Sequence changes in a minibinder against Shigella flexneri HigB

The target is the mRNA interferase HigB from Shigella flexneri: MHLITQKALKDAAEKYPQHKTELVALGNTIAKGYFKKPESLKAVFPSLDNFKYLDKHYVFNVGGNELRVVAMVFFESQKCYIREVMTHKEYDFFTAVHRTKGKK

The starting binder has 89 residues: LKITSEDYMNLGNIPYLMDKFGVDDDDKEKILDYADEFSNGKKVSDKSYKNYKKIVKKAIKKLKGKDKKEAKEALKKAEKTVKKILKLQ

All structures and binding outcomes here are computer predictions, not measurements.

The first mutant carries L32F in binder helix 2, and predicted affinity falls. Leucine rests against target I4, F74 and K79, whereas phenylalanine trades I4 for Y81. Binder Y8 and G12 lose their backbone hydrogen bonds to that tyrosine, suggesting that the larger ring disturbs its neighbors.

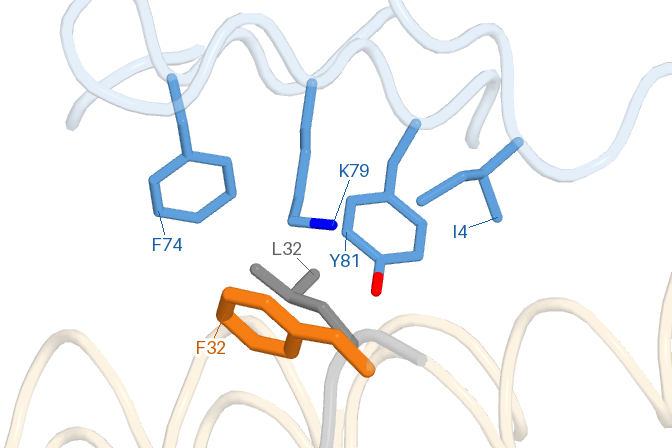
L32F beside target I4, F74, K79 and Y81, with the old side chain gray, the new one orange and target residues blue. Each close-up shows one of several predicted models, with close polar atoms joined by dashes; only those that persist from model to model count as bonds in the text.

Y8F with M9W, both in helix 1, is predicted to diminish binding sharply. The first change removes the hydroxyl from a residue that hydrogen-bonds to target D11, and the second adds bulk near target R83, E84 and F94. The complex cannot be modelled reliably, and neither change can be singled out.

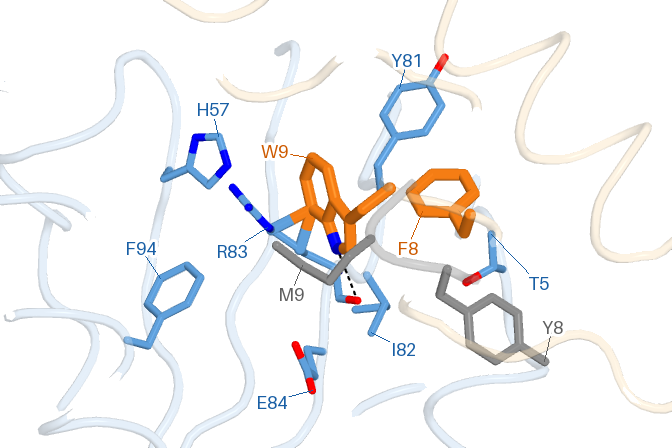
Y8F and M9W with target T5, Y81, R83, E84 and F94.

With M9H and G12L in helix 1, predicted affinity falls steeply, leaving no dependable binding geometry. The backbone of binder G12 normally hydrogen-bonds to target Y81, so there may be no room for leucine, although the more polar histidine could also contribute.

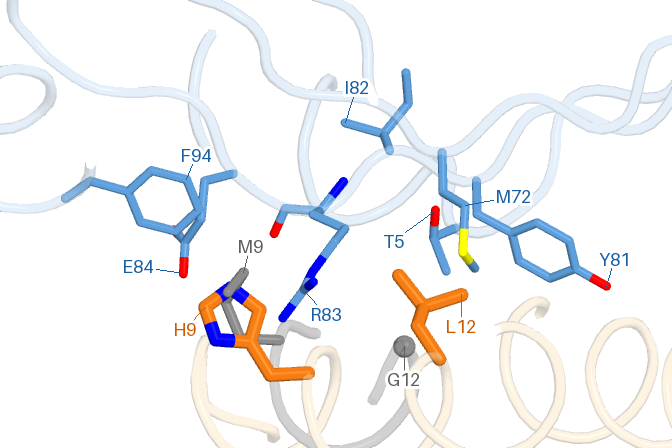
M9H and G12L with target M72, Y81, R83 and F94.

D36S in helix 2, paired with the loop change S45T, is predicted to diminish binding. Serine touches target I4 as aspartate does, and position 45 stays outside the interface. The cost may lie elsewhere, as binder N13 and E29 lose their respective hydrogen bonds to target R83 and S77.

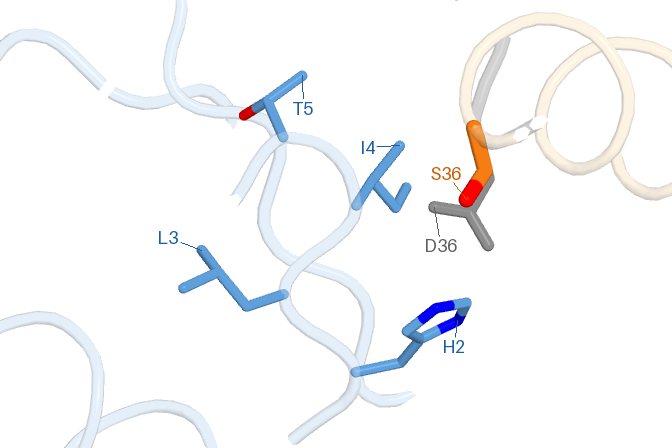
D36S beside target H2, L3, I4 and T5.

M9W alone is predicted to boost binding, and this mutant becomes the parent sequence. Tryptophan keeps methionine's contacts with target R83, E84 and F94, including the backbone hydrogen bond to R83, and also reaches target L54. Its broad ring plausibly covers this partly nonpolar surface more fully.

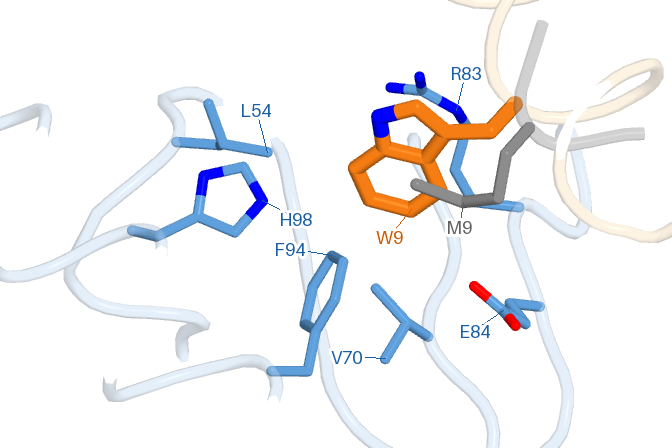
M9W among target L54, V70, R83, E84 and F94.

Adding Y8F and L32F leaves predicted affinity about level, and neither is kept. Binder F8 gains target A8 and F32 gains target I4, perhaps offsetting contacts that helix 1 loses with target M72 and L54. Only L32F separates this mutant from the much poorer Y8F/M9W pair, so its effect depends on the surrounding sequence.

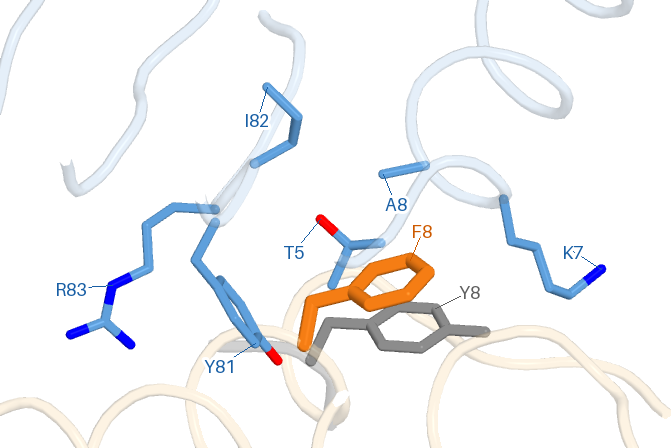
Y8F beside target T5, K7, A8 and Y81.

D19V in helix 1 and S39I in helix 2 together make little difference to predicted binding. Valine gives up a salt bridge with target K56 but also removes a negative charge near target D55, and the two effects may cancel. Isoleucine meets target Y81, where serine only grazes the target.

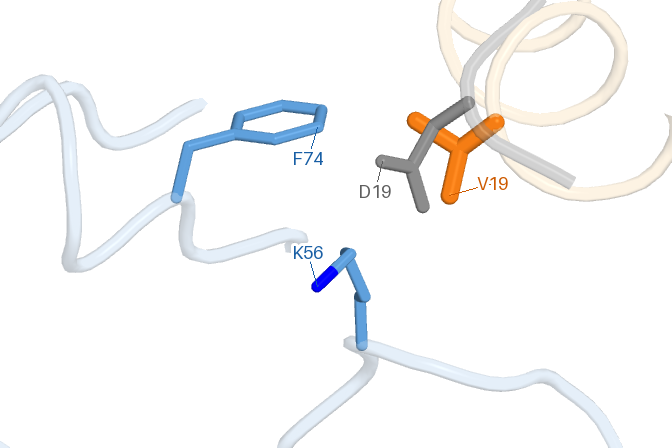
D19V beside target K56 and F74.

Combining N13K in helix 1 with D36Y in helix 2 is predicted to diminish binding greatly. In the parent sequence, N13 hydrogen-bonds to target R83 and D36 to target H2. Lysine could repel the arginine and tyrosine could crowd the target strand, but no trustworthy structure emerges to test either idea.

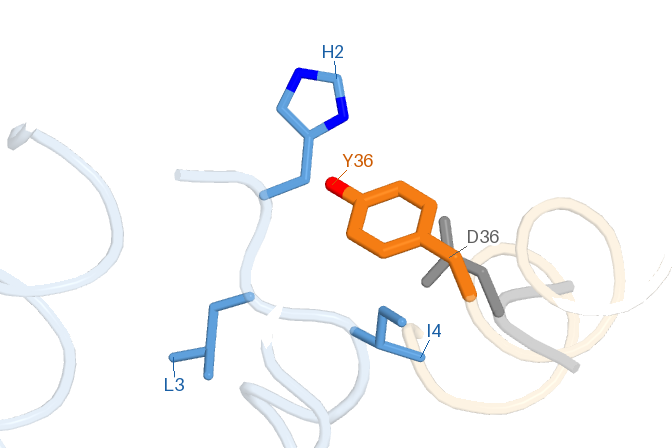
D36Y with target H2, L3 and I4.

For the adjacent helix 1 changes G12M and N13F, predicted affinity falls sharply and the binder's placement is uncertain. Phenylalanine cannot reproduce asparagine's hydrogen bond to target R83. As with G12L, a bulky side chain at position 12 may also hold the helix away from target Y81.

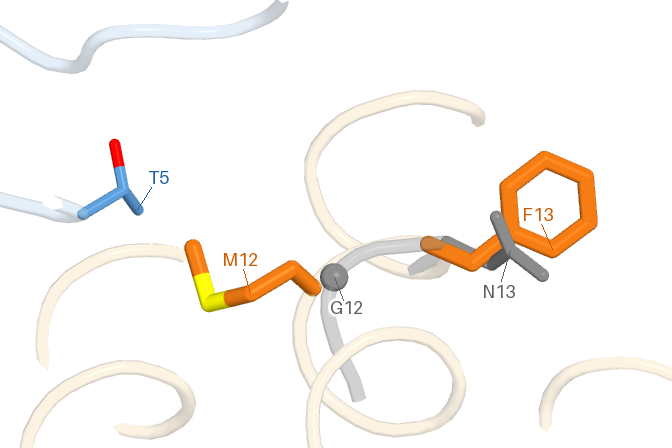
G12M and N13F with target T5, the parent binder superimposed on the mutant's pose.

The helix 2 pair D36M and S39Q is predicted to diminish binding. Methionine still lies against target H2 and I4 but loses the hydrogen bond to H2. Glutamine bonds to target Y81 while the backbone of binder Y8 releases it, so the new bond may merely displace an existing one.

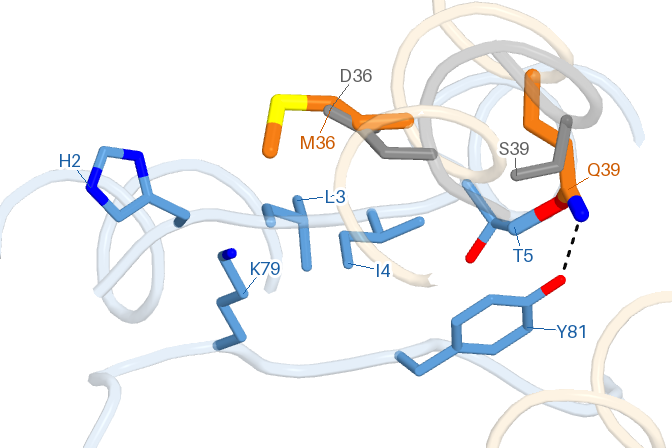
D36M and S39Q with target H2, I4, T5 and Y81.

Predicted affinity holds steady with E29D and L32F in helix 2. The shorter aspartate loses glutamate's hydrogen bond to target S77 and salt bridge with target K79. Possible compensation comes from binder F32 reaching target I4 and binder S5 bonding to target E84.

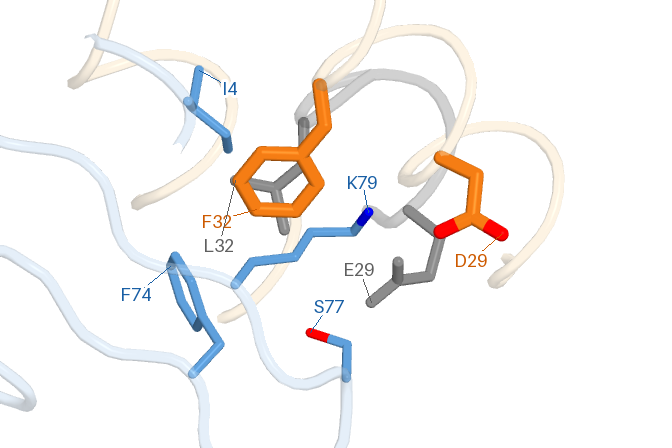
E29D and L32F with target I4, F74, S77 and K79.

W9S leaves predicted binding essentially unchanged, and the parent sequence retains tryptophan. Serine gives up target L54 and F94 but hydrogen-bonds to target R83 and E84, while binder S5 gains bonds to E84 and the backbone of target V85. Polar contacts can apparently substitute for nonpolar coverage here.

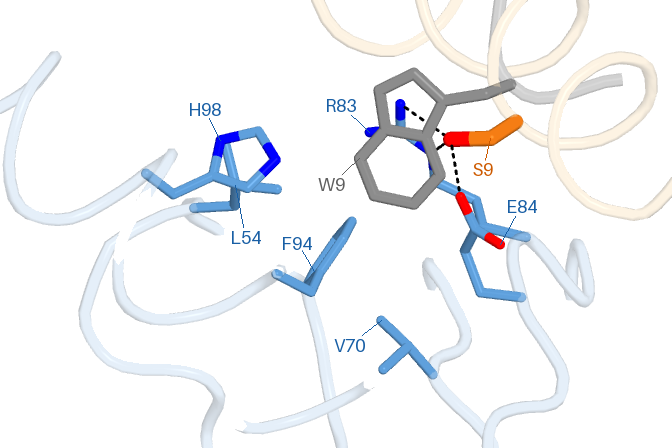
W9S among target L54, R83, E84 and F94.

When S5T and W9L are combined in helix 1, predicted affinity stays about the same. Threonine adds a hydrogen bond to target E84, and leucine sits against target M86 and F94 without reaching L54. The new contacts may balance the loss of backbone bonds from binder Y8 and G12 to target Y81.

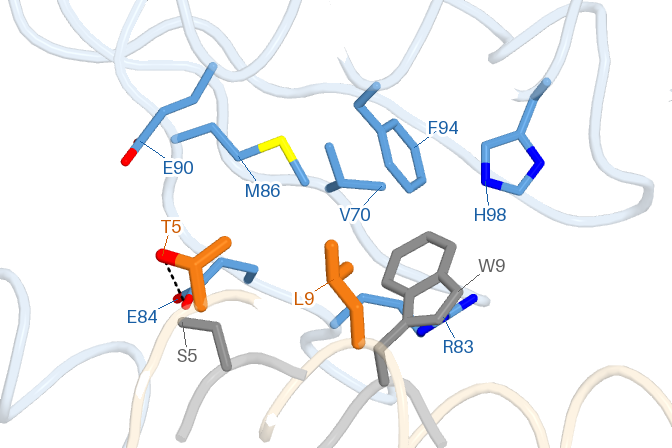
S5T and W9L with target R83, E84, M86 and F94.

With W9F and L32F, predicted affinity probably falls. Binder F9 keeps most of tryptophan's partners, exchanging target E84 for H98, and F32 meets the same residues as leucine. Any penalty may arise from binder Y8 losing its backbone bond to target Y81 and binder D19 fitting less closely against target K56.

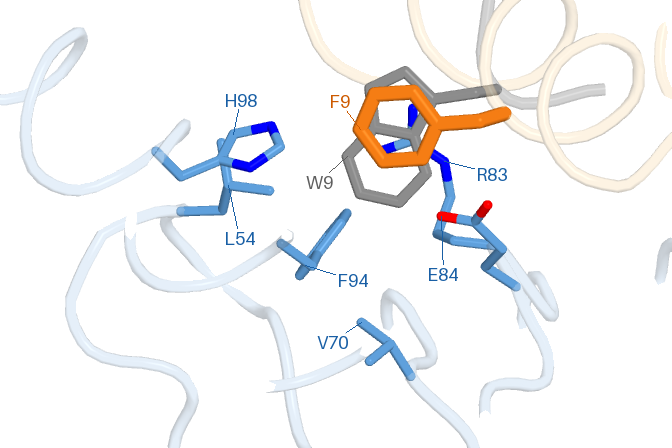
W9F among target L54, R83, F94 and H98.

S5T on its own is predicted to diminish binding severely. Serine lies against target E84, and the threonine mutant has no well-defined complex. The same change is tolerated alongside W9L, so the extra methyl group may conflict with the larger tryptophan one helical turn away.

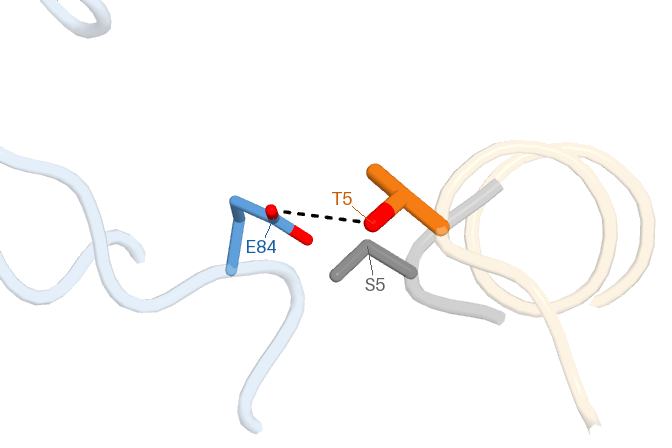
S5T with target E84.

E29D in helix 2 is next combined with V56A in helix 3, and predicted affinity rises. Both enter the parent sequence. Aspartate touches target K79 without glutamate's salt bridge or its bond to target S77, binder K28 gains target F74, and position 56 makes no lasting target contact. These contacts do not clearly explain the gain, and neither change is tested alone.

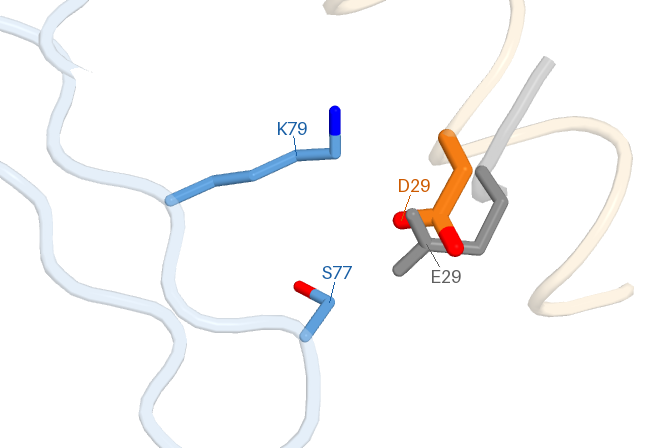
E29D beside target S77 and K79.

In this parent sequence, Y8F with L32F is predicted to diminish binding. Binder F8 keeps tyrosine's contacts, but F32 leaves target K79 for M72 and Y81, while binder K28 and D29 lose target F74 and K79, respectively. A disturbed helix 2 may explain why a previously neutral pair now carries a cost.

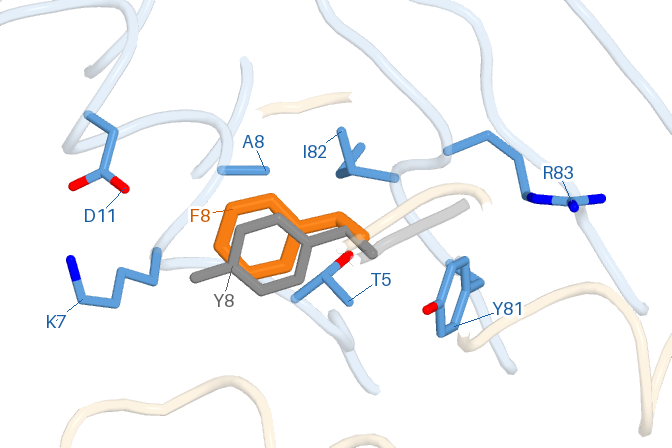
Y8F with target T5, K7, A8, D11 and Y81.

I3F in the N-terminal loop, together with D26K in helix 2, is predicted to boost binding, and both are kept. Phenylalanine only brushes target D11, and position 26 remains off the interface. The benefit may be indirect: binder K2 now meets D11, and binder S5 and Y8 hydrogen-bond to target E84 and the target A8 backbone, respectively. The share of each change is unknown.

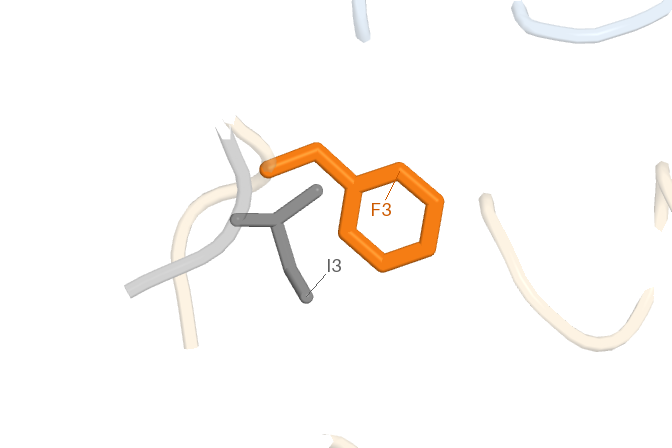
I3F, with no target residue near enough to be drawn.

Predicted affinity falls far with W9E and Y16N in helix 1, and no credible complex remains. In the parent sequence, W9 covers target L54, V70 and F94, and Y16 lies against target L54, H57 and M72. Since serine is tolerated at position 9, losing tryptophan is an incomplete explanation. Repulsion from target E84 or the loss of the Y16 ring may matter more.

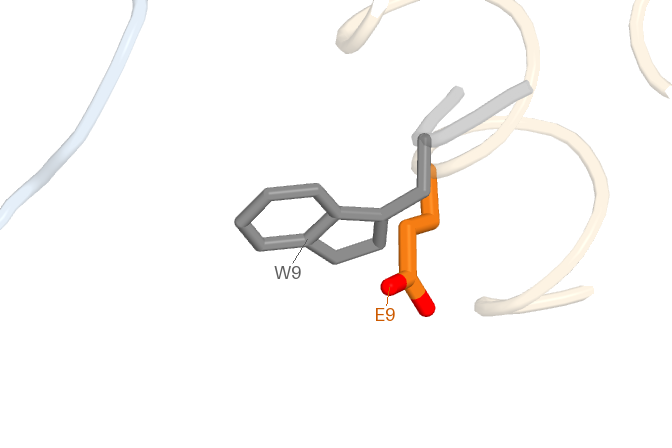
W9E with the parent binder superimposed on the mutant's pose and no target residue near enough to be drawn.

The best design carries I3F, M9W, D26K, E29D and V56A. Its interface is modelled with confidence, and its predicted affinity is far above that of the starting binder.

Final sequence: LKFTSEDYWNLGNIPYLMDKFGVDDKDKDKILDYADEFSNGKKVSDKSYKNYKKIAKKAIKKLKGKDKKEAKEALKKAEKTVKKILKLQ

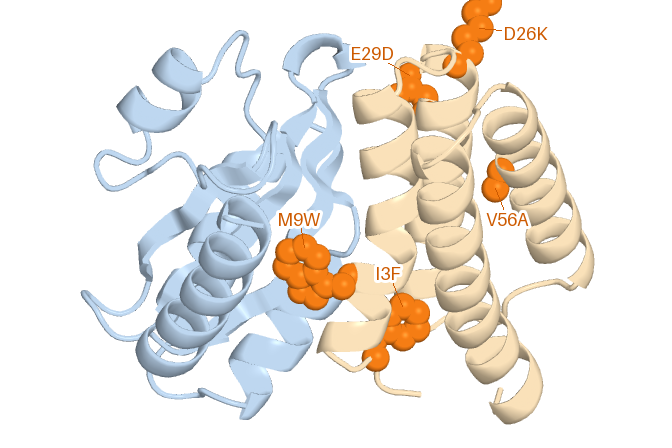
The final complex, with the target pale blue, the binder pale orange and side chains that differ from the start as orange spheres.

The predictions favor a binder that engages HigB through helices 1 and 2. In helix 1, the one isolated gain is tryptophan at position 9, which spans target L54, V70, R83, E84 and F94, although a hydrogen-bonding serine does about as well. Around it, the favored design has serine at 5 for target E84, tyrosine at 8 for target T5 and A8, glycine at 12 beside target Y81, asparagine at 13 for target R83, and an aromatic ring at 16 over target L54, H57 and M72. The salt bridge from binder D19 to target K56 appears dispensable.

In helix 2, the predictions favor leucine at 32 against target I4, F74 and K79, acidic residues at 29 and 33 near K79, and aspartate at 36 for target H2. Phenylalanine at 32 never improves on a parent sequence, and threonine at 5 is best avoided alongside binder W9. On the weaker evidence of paired changes, the predictions also disfavor bulk at 12, lysine or phenylalanine at 13, and an acid at 9 combined with a small polar residue at 16.